# Interface replacements in a minibinder against uridine kinase

The target is uridine kinase from Bacillota, possibly a single domain of the enzyme. Its site combines strands, loops and helices, with hydrophobic side chains lying among polar and charged ones.

Target sequence: MVVSLMQVMSRLRAIPRNRSTLIVGIDGPSASGKSSIALKLKELDNGVTIVQMDDFYRPSMERTIHHEEVGGNFDWKRLLEQVLAPLNRNETGRYQRYDWEADNLAEWHDVPAGGIVIVEGCFSVRNELMSFYDARFWVHSPTQVCLERVIQREKNGAGNRQAWENQYRPEEEKYINVQRPHRNADIVIDGTGKIGDLSHYEVNVIRADDGWFYF

Starting binder, 72 residues: MSDEYSEEDRARAEALLDEFEARYRAARRRGELGEREREELASIAFRAIYLMMDHGETDYAWERAYGRLDEE

Co-folded model of the target and the binder:
């Protein structure tokens, strides 16, 4: 069903909560369309802060001890401590960005309380973090669409197809198989952009929990 | 146990994909594949896709149904 992101924003704002900040998780495989949807939501509300899971990757020297953990290369505990827990207490979140080029933690970013915070990236709504979100989205695209986008990003100097094929995609597939994050999402969104015009704030919803839309 | 793939979900998804194919072929033969018909077909396809998400079989379901909706 094609819906307006303005309807999605209205529904988000109506969610009852005990804190000032509305916290949204947007999860899905790499190159599934998550970032584009998050940016479009931000265009609709200038109180939106986007926190990217890519900023919580571990420096390489820390990864070995997390090899057996599902999604262990992402420091989800640091996301919890630096962003989600402070926001849950009506405090400003503050986190260090992982710098992929330097392979180290870099500058600090503030995450203001009182608006909408979108945590965007694969592993963002993992079982251990689910209770901190007021809403959880899963953005899905077929493997071939994701591959095509990775290839295009690499042509534009932003991607690494070999790392995606050999490391990132297998890790994400393990996460999907073990935790099934799509089952706990309030909305499952078609990330291909083939149905609905995202430039006009339209998305195709594959599944929504009862009461999200009148359909 | 509630997280495991079931043969019933697989069978339900296959039935939805068969229904999609039958309706798609009929609409195309009649030259009646407009916006409304595409939306109804997409609804059937995405119900099947969702049932198959648990085991990564969504690529199969997308190819059987959704790829056809992307064709002009």
């Amino acid at each position: 069903m094609v819906v307006s992101l303005m309807q999605v924003m209205s529904r988000l704002r109506a969610i009852p909560r005990n804190r000032s900040t509305l916290i949204v998780g947007i999860d899905g495989p790499s190159a599934s369309g998550k970032s584009s949807i998050a940016l479009k939501l931000k265009e609709l509300d200038n109180g939106v802060t986007i926190v990217q899971m890519d900023d919580f990757y571990r420096p390489s020297m820390e990864r070995t001890i997390h090899h057996e953990e599902v999604g262990g290369n992402f420091d989800w505990k640091r996301l919890l401590e630096q962003v989600l827990a402070p926001l849950n207490r009506n405090e400003t979140g503050r986190y260090q960005r992982y710098d992929w080029e330097a392979d180290n933690l870099a500058e600090w970013h503030d995450v203001p309380a009182g608006g909408i915070v979108i945590v965007e990236g694969c592993f963002s709504v993992r079982n251990e973090l689910m209770s901190f979100y007021d809403a959880r989205f899963w953005v899905h695209s077929p493997t071939q669409v994701c591959l095509e986008r990775v290839i295009q990003r690499e042509k534009n100097g932003a991607g690494n197809r070999q790392a995606w094929e050999n490391q990132y995609r297998p890790e994400e597939e393990k996460y999907i198989n073990v935790q099934r994050p799509h089952r706990n999402a309030d909305i499952v969104i078609d990330g291909t952009g083939k149905i609905g015009d995202l430039s006009h704030y339209e998305v195709n919803v594959i599944r929504a929990d009862d009461g999200w839309f009148y359909f | 146990m509630s997280d495991e793939y079931s043969e019933e979900d697989r069978a339900r998804a296959e039935a939805l994909l068969d229904e999609f194919e039958a309706r798609y072929r009929a609409a195309r033969r009649r030259g009646e594949l407009g916006e409304r018909e595409r939306e109804e077909l997409a609804s059937i396809a995405f119900r099947a896709i969702y049932l198959m998400m648990d085991h990564g079989e969504t690529d199969y379901a997308w190819e059987r149904a959704y790829g056809r909706l992307d064709e002009e």

All structures and outcomes here are computed predictions, not measurements.

Initially, binder helix 2 presents Phe46, Tyr50, Met53 and Asp54 to a surface running from target Asn204 to Arg183. Binder helix 3 meets target His140, Pro142, Thr143 and the loop around Lys194.

## Contacts around target Asn204, His182 and Pro142

Trial 1 assesses Phe46 to Asn with Trp62 to Thr; the binder is predicted to far outperform the starting design. Phe46 rests against target Asp190, Ile195, Asn204 and Ile206. Asn46 keeps the Ile206 contact and hydrogen bonds to Asn204 and the Val205 backbone. Thr62 retains only target Pro142 among the tryptophan's partners, and binder Tyr66 gains a hydrogen bond to Asn204. A small amide plausibly suits the strand's polar groups, although neither replacement is isolated. The variant becomes the current lead.

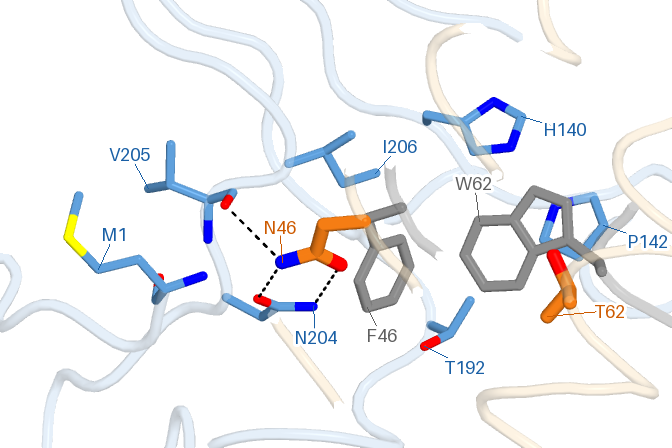
Phe46 to Asn and Trp62 to Thr, with old side chains gray, new ones orange, and target residues including Pro142, Asn204 and Val205 blue. Throughout, dashed lines are the polar contacts of just the one model drawn; the text counts only contacts that most of the models share.

In trial 2, Met1 to Gln with Ile49 to Glu, predicted affinity sinks far below that of the current lead. Binder position 1 has no persistent target contact in either form. Ile49 grazes target His140 and Ile206, whereas Glu49 hydrogen bonds to His182 and forms a salt bridge with Arg183 in a different binding pose. These bonds may come at the expense of the original fit. Neither replacement is kept.

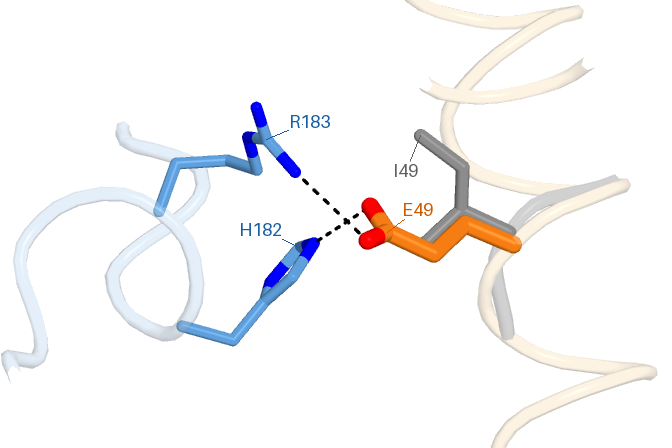
Ile49 to Glu beside target His182 and Arg183, with the old binder overlaid on the new pose.

Trial 3 changes Thr62 to Asn, and the computed outcome is a large decline in binding. Both residues lie against target Pro142, and the variant even adds contacts elsewhere, with target Ile195 and Arg180. The contacts do not explain the decline. Thr62 stays.

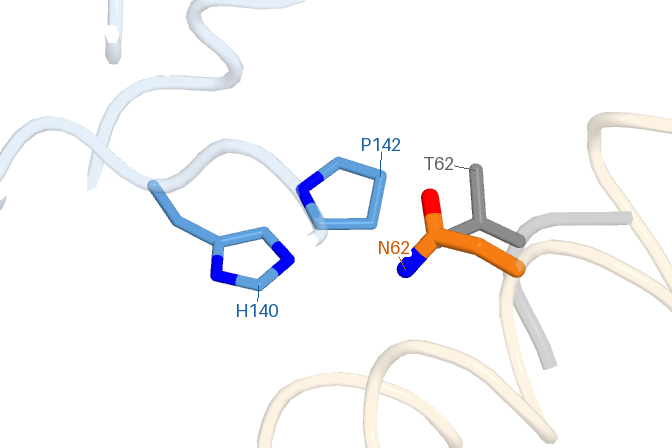
Thr62 to Asn beside target His140 and Pro142.

## Binder helix 3 near target His140 and Ile195

The Thr58 to Ala variant of trial 4 is expected to bind more avidly than the current lead. Threonine hydrogen bonds to target His140, which alanine only brushes. Binder Ile49 meanwhile settles against target Ile206, while binder Tyr50 loses that contact and its hydrogen bond to Arg207. The threonine's bond may not repay the cost of stripping water from its hydroxyl. Ala58 is carried forward.

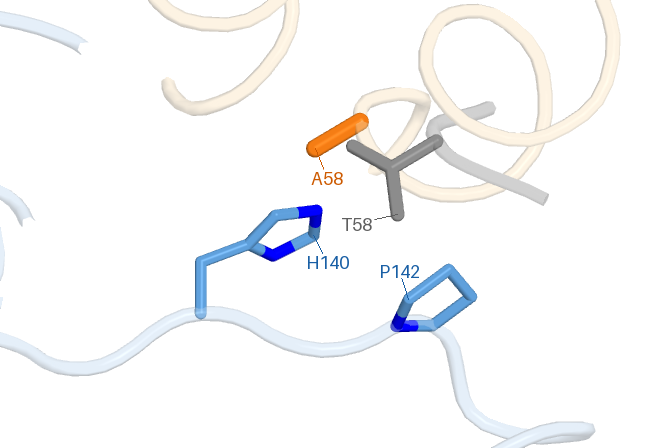
Thr58 to Ala beside target His140 and Pro142.

Under Leu69 to Asn, in trial 5, modelled affinity goes down. Either residue makes only marginal contact with target Ile195, but binder Asp70 loses its packing against target Lys194. Asparagine is a poorer helix former than leucine and may loosen this end of helix 3. Leu69 is retained.

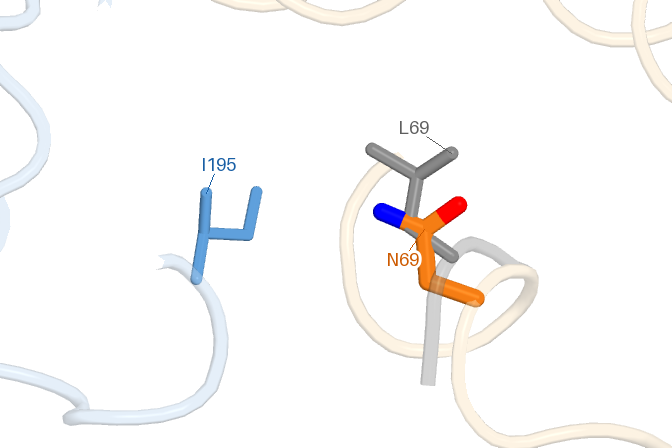
Leu69 to Asn beside target Ile195.

For trial 6, Ala58 to Leu, the prediction is essentially no difference. Leucine reaches target His140 and His182 more fully, but binder Tyr50 loses contact with His182 and Val188, and binder Met53 with His140. Binder Glu35 and Glu39 also approach the like-charged target Glu202. Gains and losses appear to cancel, and Ala58 stays.

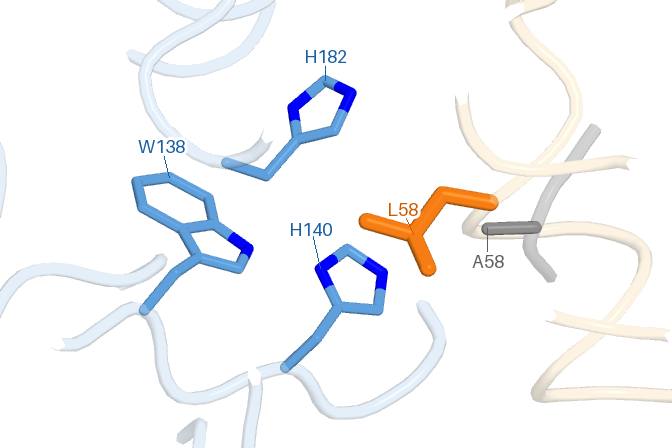
Ala58 to Leu beside target Trp138, His140 and His182.

## Binder helix 2 near target Arg207 and Arg183

Trial 7 assesses Tyr50 to Glu; the binder is predicted to underperform the current lead. Tyrosine spans target His182, Val188 and Arg207, whereas glutamate keeps only Arg207 and forms no salt bridge with it. The ring's broad surface seems more useful here than a complementary charge. Tyr50 remains.

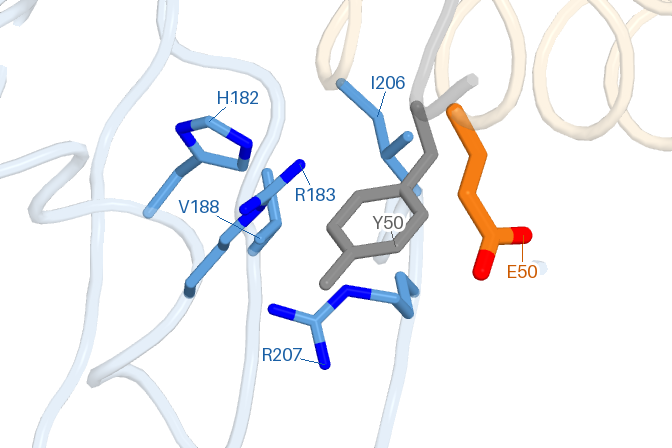
Tyr50 to Glu near target His182, Val188 and Arg207.

In trial 8, the Asp54 to Tyr variant's computed affinity falls below that of the current lead. Aspartate hydrogen bonds to target His182 and pairs with the charge of Arg183. Tyrosine gives up both interactions, instead leaning on Arg183 and making a backbone hydrogen bond to target Arg180. Loss of the carboxylate is the likely cause, and Asp54 stays.

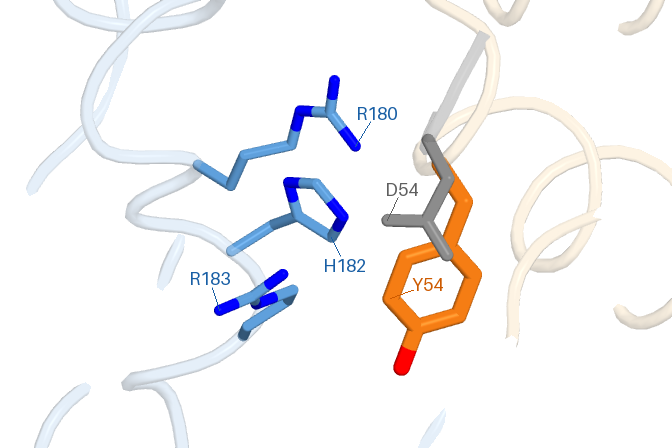
Asp54 to Tyr beside target Arg180, His182 and Arg183.

## The surface around target Asn204 and Ile195

Trial 9 changes Arg12 to Ala and Asn46 to Phe, and the predicted outcome is a steep decline in binding. Arg12, on binder helix 1, has no stable target contact, while Asn46 bonds to target Asn204 and Val205. The variant cannot be placed reliably, so its contacts are unknown. A phenyl ring cannot supply the amide's hydrogen bonds, which suggests a cause, but Ala12 may also contribute. Both replacements are dropped.

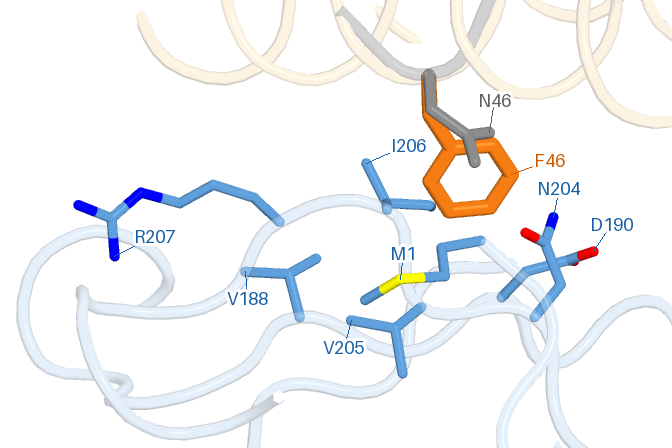
Asn46 to Phe near target Asn204, Val205 and Ile206, with the variant overlaid on the earlier pose.

With Ala42 to Leu and Glu63 to Met, the trial 10 variant is expected to bind more tightly than the current lead. Ala42 scarcely reaches target Ile195, whereas leucine nestles against target Met1, Ile195 and Asn204. Binder position 63 contacts target Pro142 before and after. Filling a partly hydrophobic patch is a plausible explanation, though the two effects cannot be separated. Both replacements are carried forward.

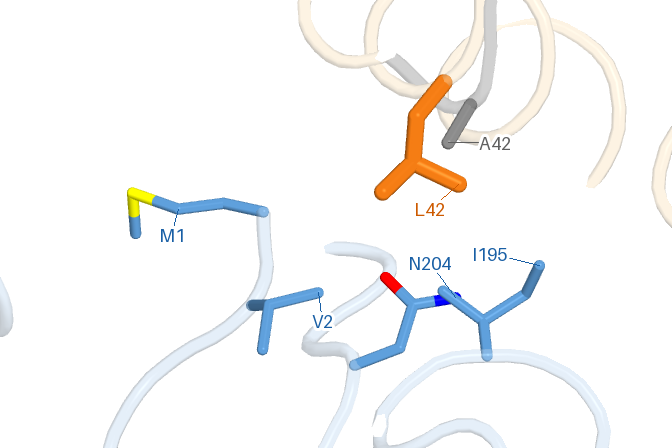
Ala42 to Leu beside target Met1, Val2, Ile195 and Asn204.

## The target helices at Arg183 and Thr143

Under Asp54 to Glu, in trial 11, predicted affinity holds roughly steady. Glutamate preserves the salt bridge with target Arg183, the hydrogen bond to His182 and the backbone bond to Arg180. Taken with the tyrosine variant, this suggests that the carboxylate matters more than its exact reach. The current lead keeps Asp54.

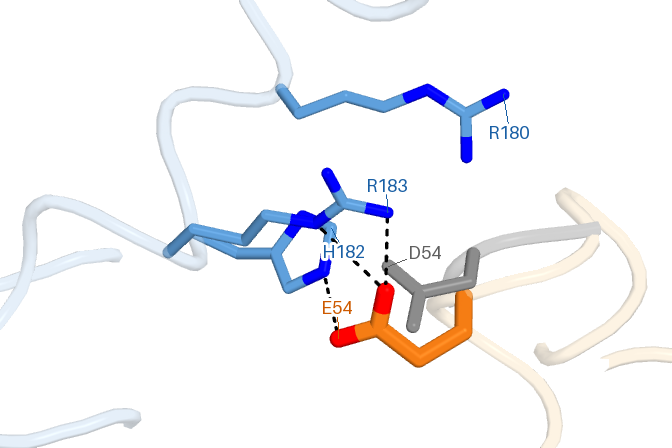
Asp54 to Glu beside target Arg180, His182 and Arg183.

For trial 12, Met53 to Ile with Asp59 to Asn, the prediction is weaker binding. The shorter, branched isoleucine keeps target His140 and His182 but misses Val188. Asn59 preserves the hydrogen bonds to target Thr143 and its backbone. Nearby, binder Ile49 loses target Ile206, and binder Asp54 its hydrogen bond to His182. Poorer packing may be responsible, as may the charge removed at position 59. Neither replacement is adopted.

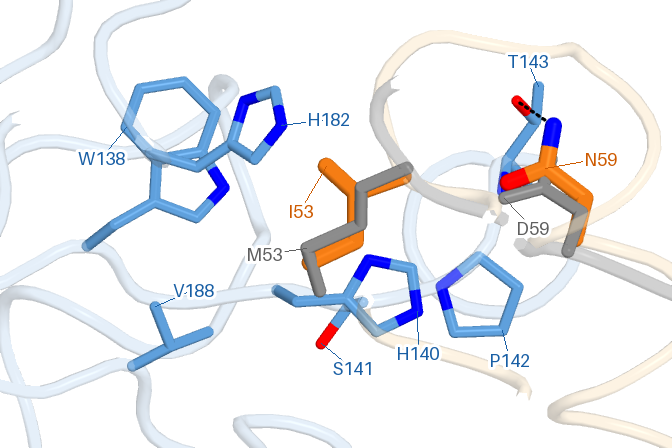
Met53 to Ile and Asp59 to Asn near target His140, Thr143, His182 and Val188.

## The target strand from Asn204 to Arg207

Trial 13 assesses Asn46 to Lys with Ala58 to Thr; the binder is predicted to fall far short of the current lead. No dependable pose emerges from which to read new contacts. Lysine is probably ill suited to asparagine's close bonds with target Asn204 and Val205, being long and unable to accept hydrogen bonds through its charged tip. Thr58, near target His140, also reverses an earlier gain. Both are discarded.

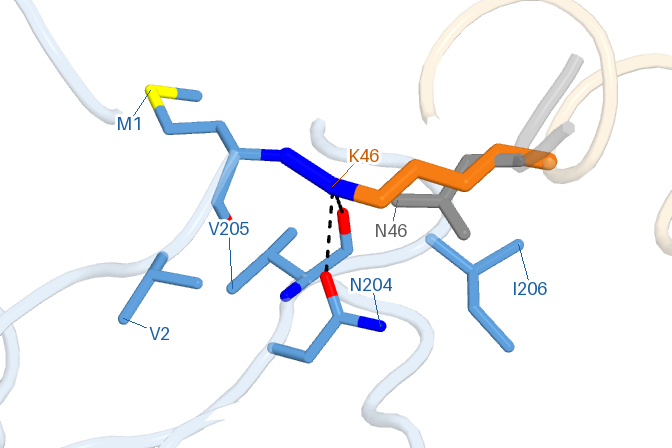
Asn46 to Lys near target Asn204, Val205 and Ile206.

In trial 14, the Tyr50 to Trp variant's modelled affinity stays about level with that of the current lead. Both rings cover target His182, Val188 and Arg207, suggesting that aromatic surface counts for more than the tyrosine hydroxyl. Tyr50 is retained.

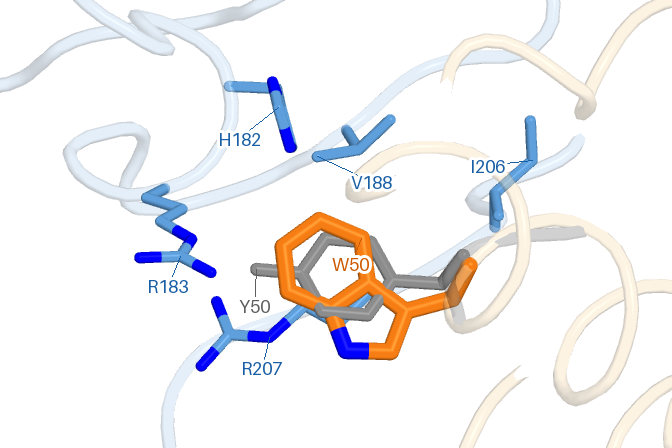
Tyr50 to Trp near target His182, Val188 and Arg207.

Trial 15 changes Asn46 to Tyr and Tyr66 to Ser, and the computed outcome is a large decline in binding. The pose shifts, with Tyr46 leaving the strand's hydrogen bonds for target Pro142, Asp190, Thr192 and Ile195. Tyr66 lies against target Asp190, Lys194 and Ile195 and bonds to Asn204, whereas Ser66 makes no lasting contact. Losing both links to Asn204 may release the binder from its position, though neither replacement can be singled out. Neither is kept.

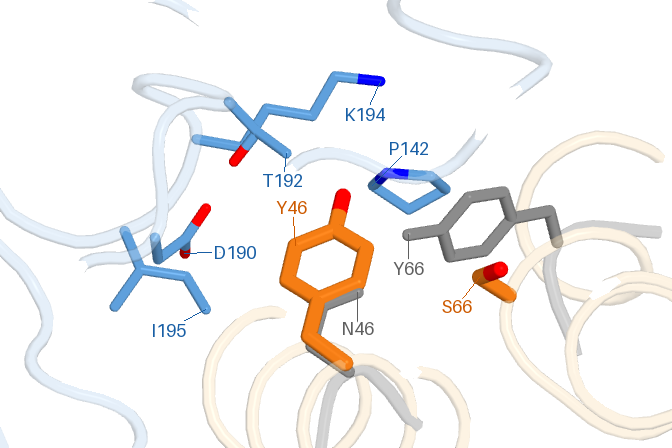
Asn46 to Tyr and Tyr66 to Ser near target Pro142, Asp190, Lys194 and Ile195, with the old binder overlaid on the new pose.

## The whole interface

The best design is that of trial 10, which is predicted to bind far better than the start. It carries Ala42 to Leu, Phe46 to Asn, Thr58 to Ala, Trp62 to Thr and Glu63 to Met.

Final binder: MSDEYSEEDRARAEALLDEFEARYRAARRRGELGEREREELLSIANRAIYLMMDHGEADYATMRAYGRLDEE

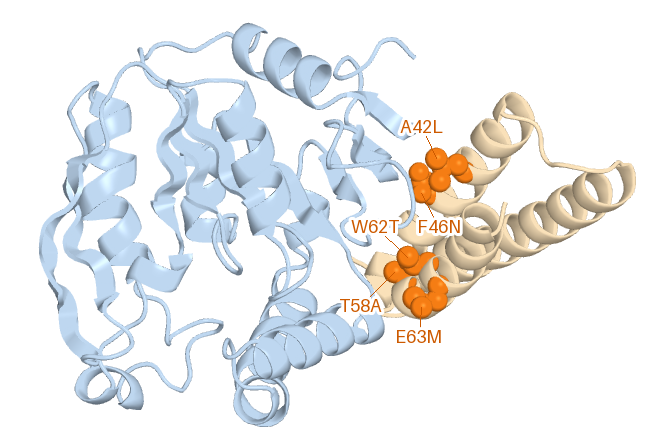
The final complex, with the target pale blue, the binder pale orange and side chains that differ from the start as orange spheres.

On binder helix 2, the predictions favor a small amide at position 46 for target Asn204 and the Val205 backbone, an aromatic ring at 50 across His182, Val188 and Arg207, and a carboxylate at 54 for His182 and Arg183. They also favor leucine at 42 near target Ile195 and methionine at 53 reaching Val188. The evidence for positions 42, 46 and 53 comes only from paired replacements.

On binder helix 3, they favor threonine at 62 against target Pro142, nonpolar alanine or leucine at 58, and leucine at 69. Binder Asp59 and Tyr66 supply hydrogen bonds to target Thr143 and Asn204, respectively, although neither is tested alone.

The predictions disfavor designs with bulky residues at binder position 46, glutamate at 49 or 50, tyrosine at 54, or asparagine at 62 or 69. Added contacts offer little predicted benefit when they displace existing ones.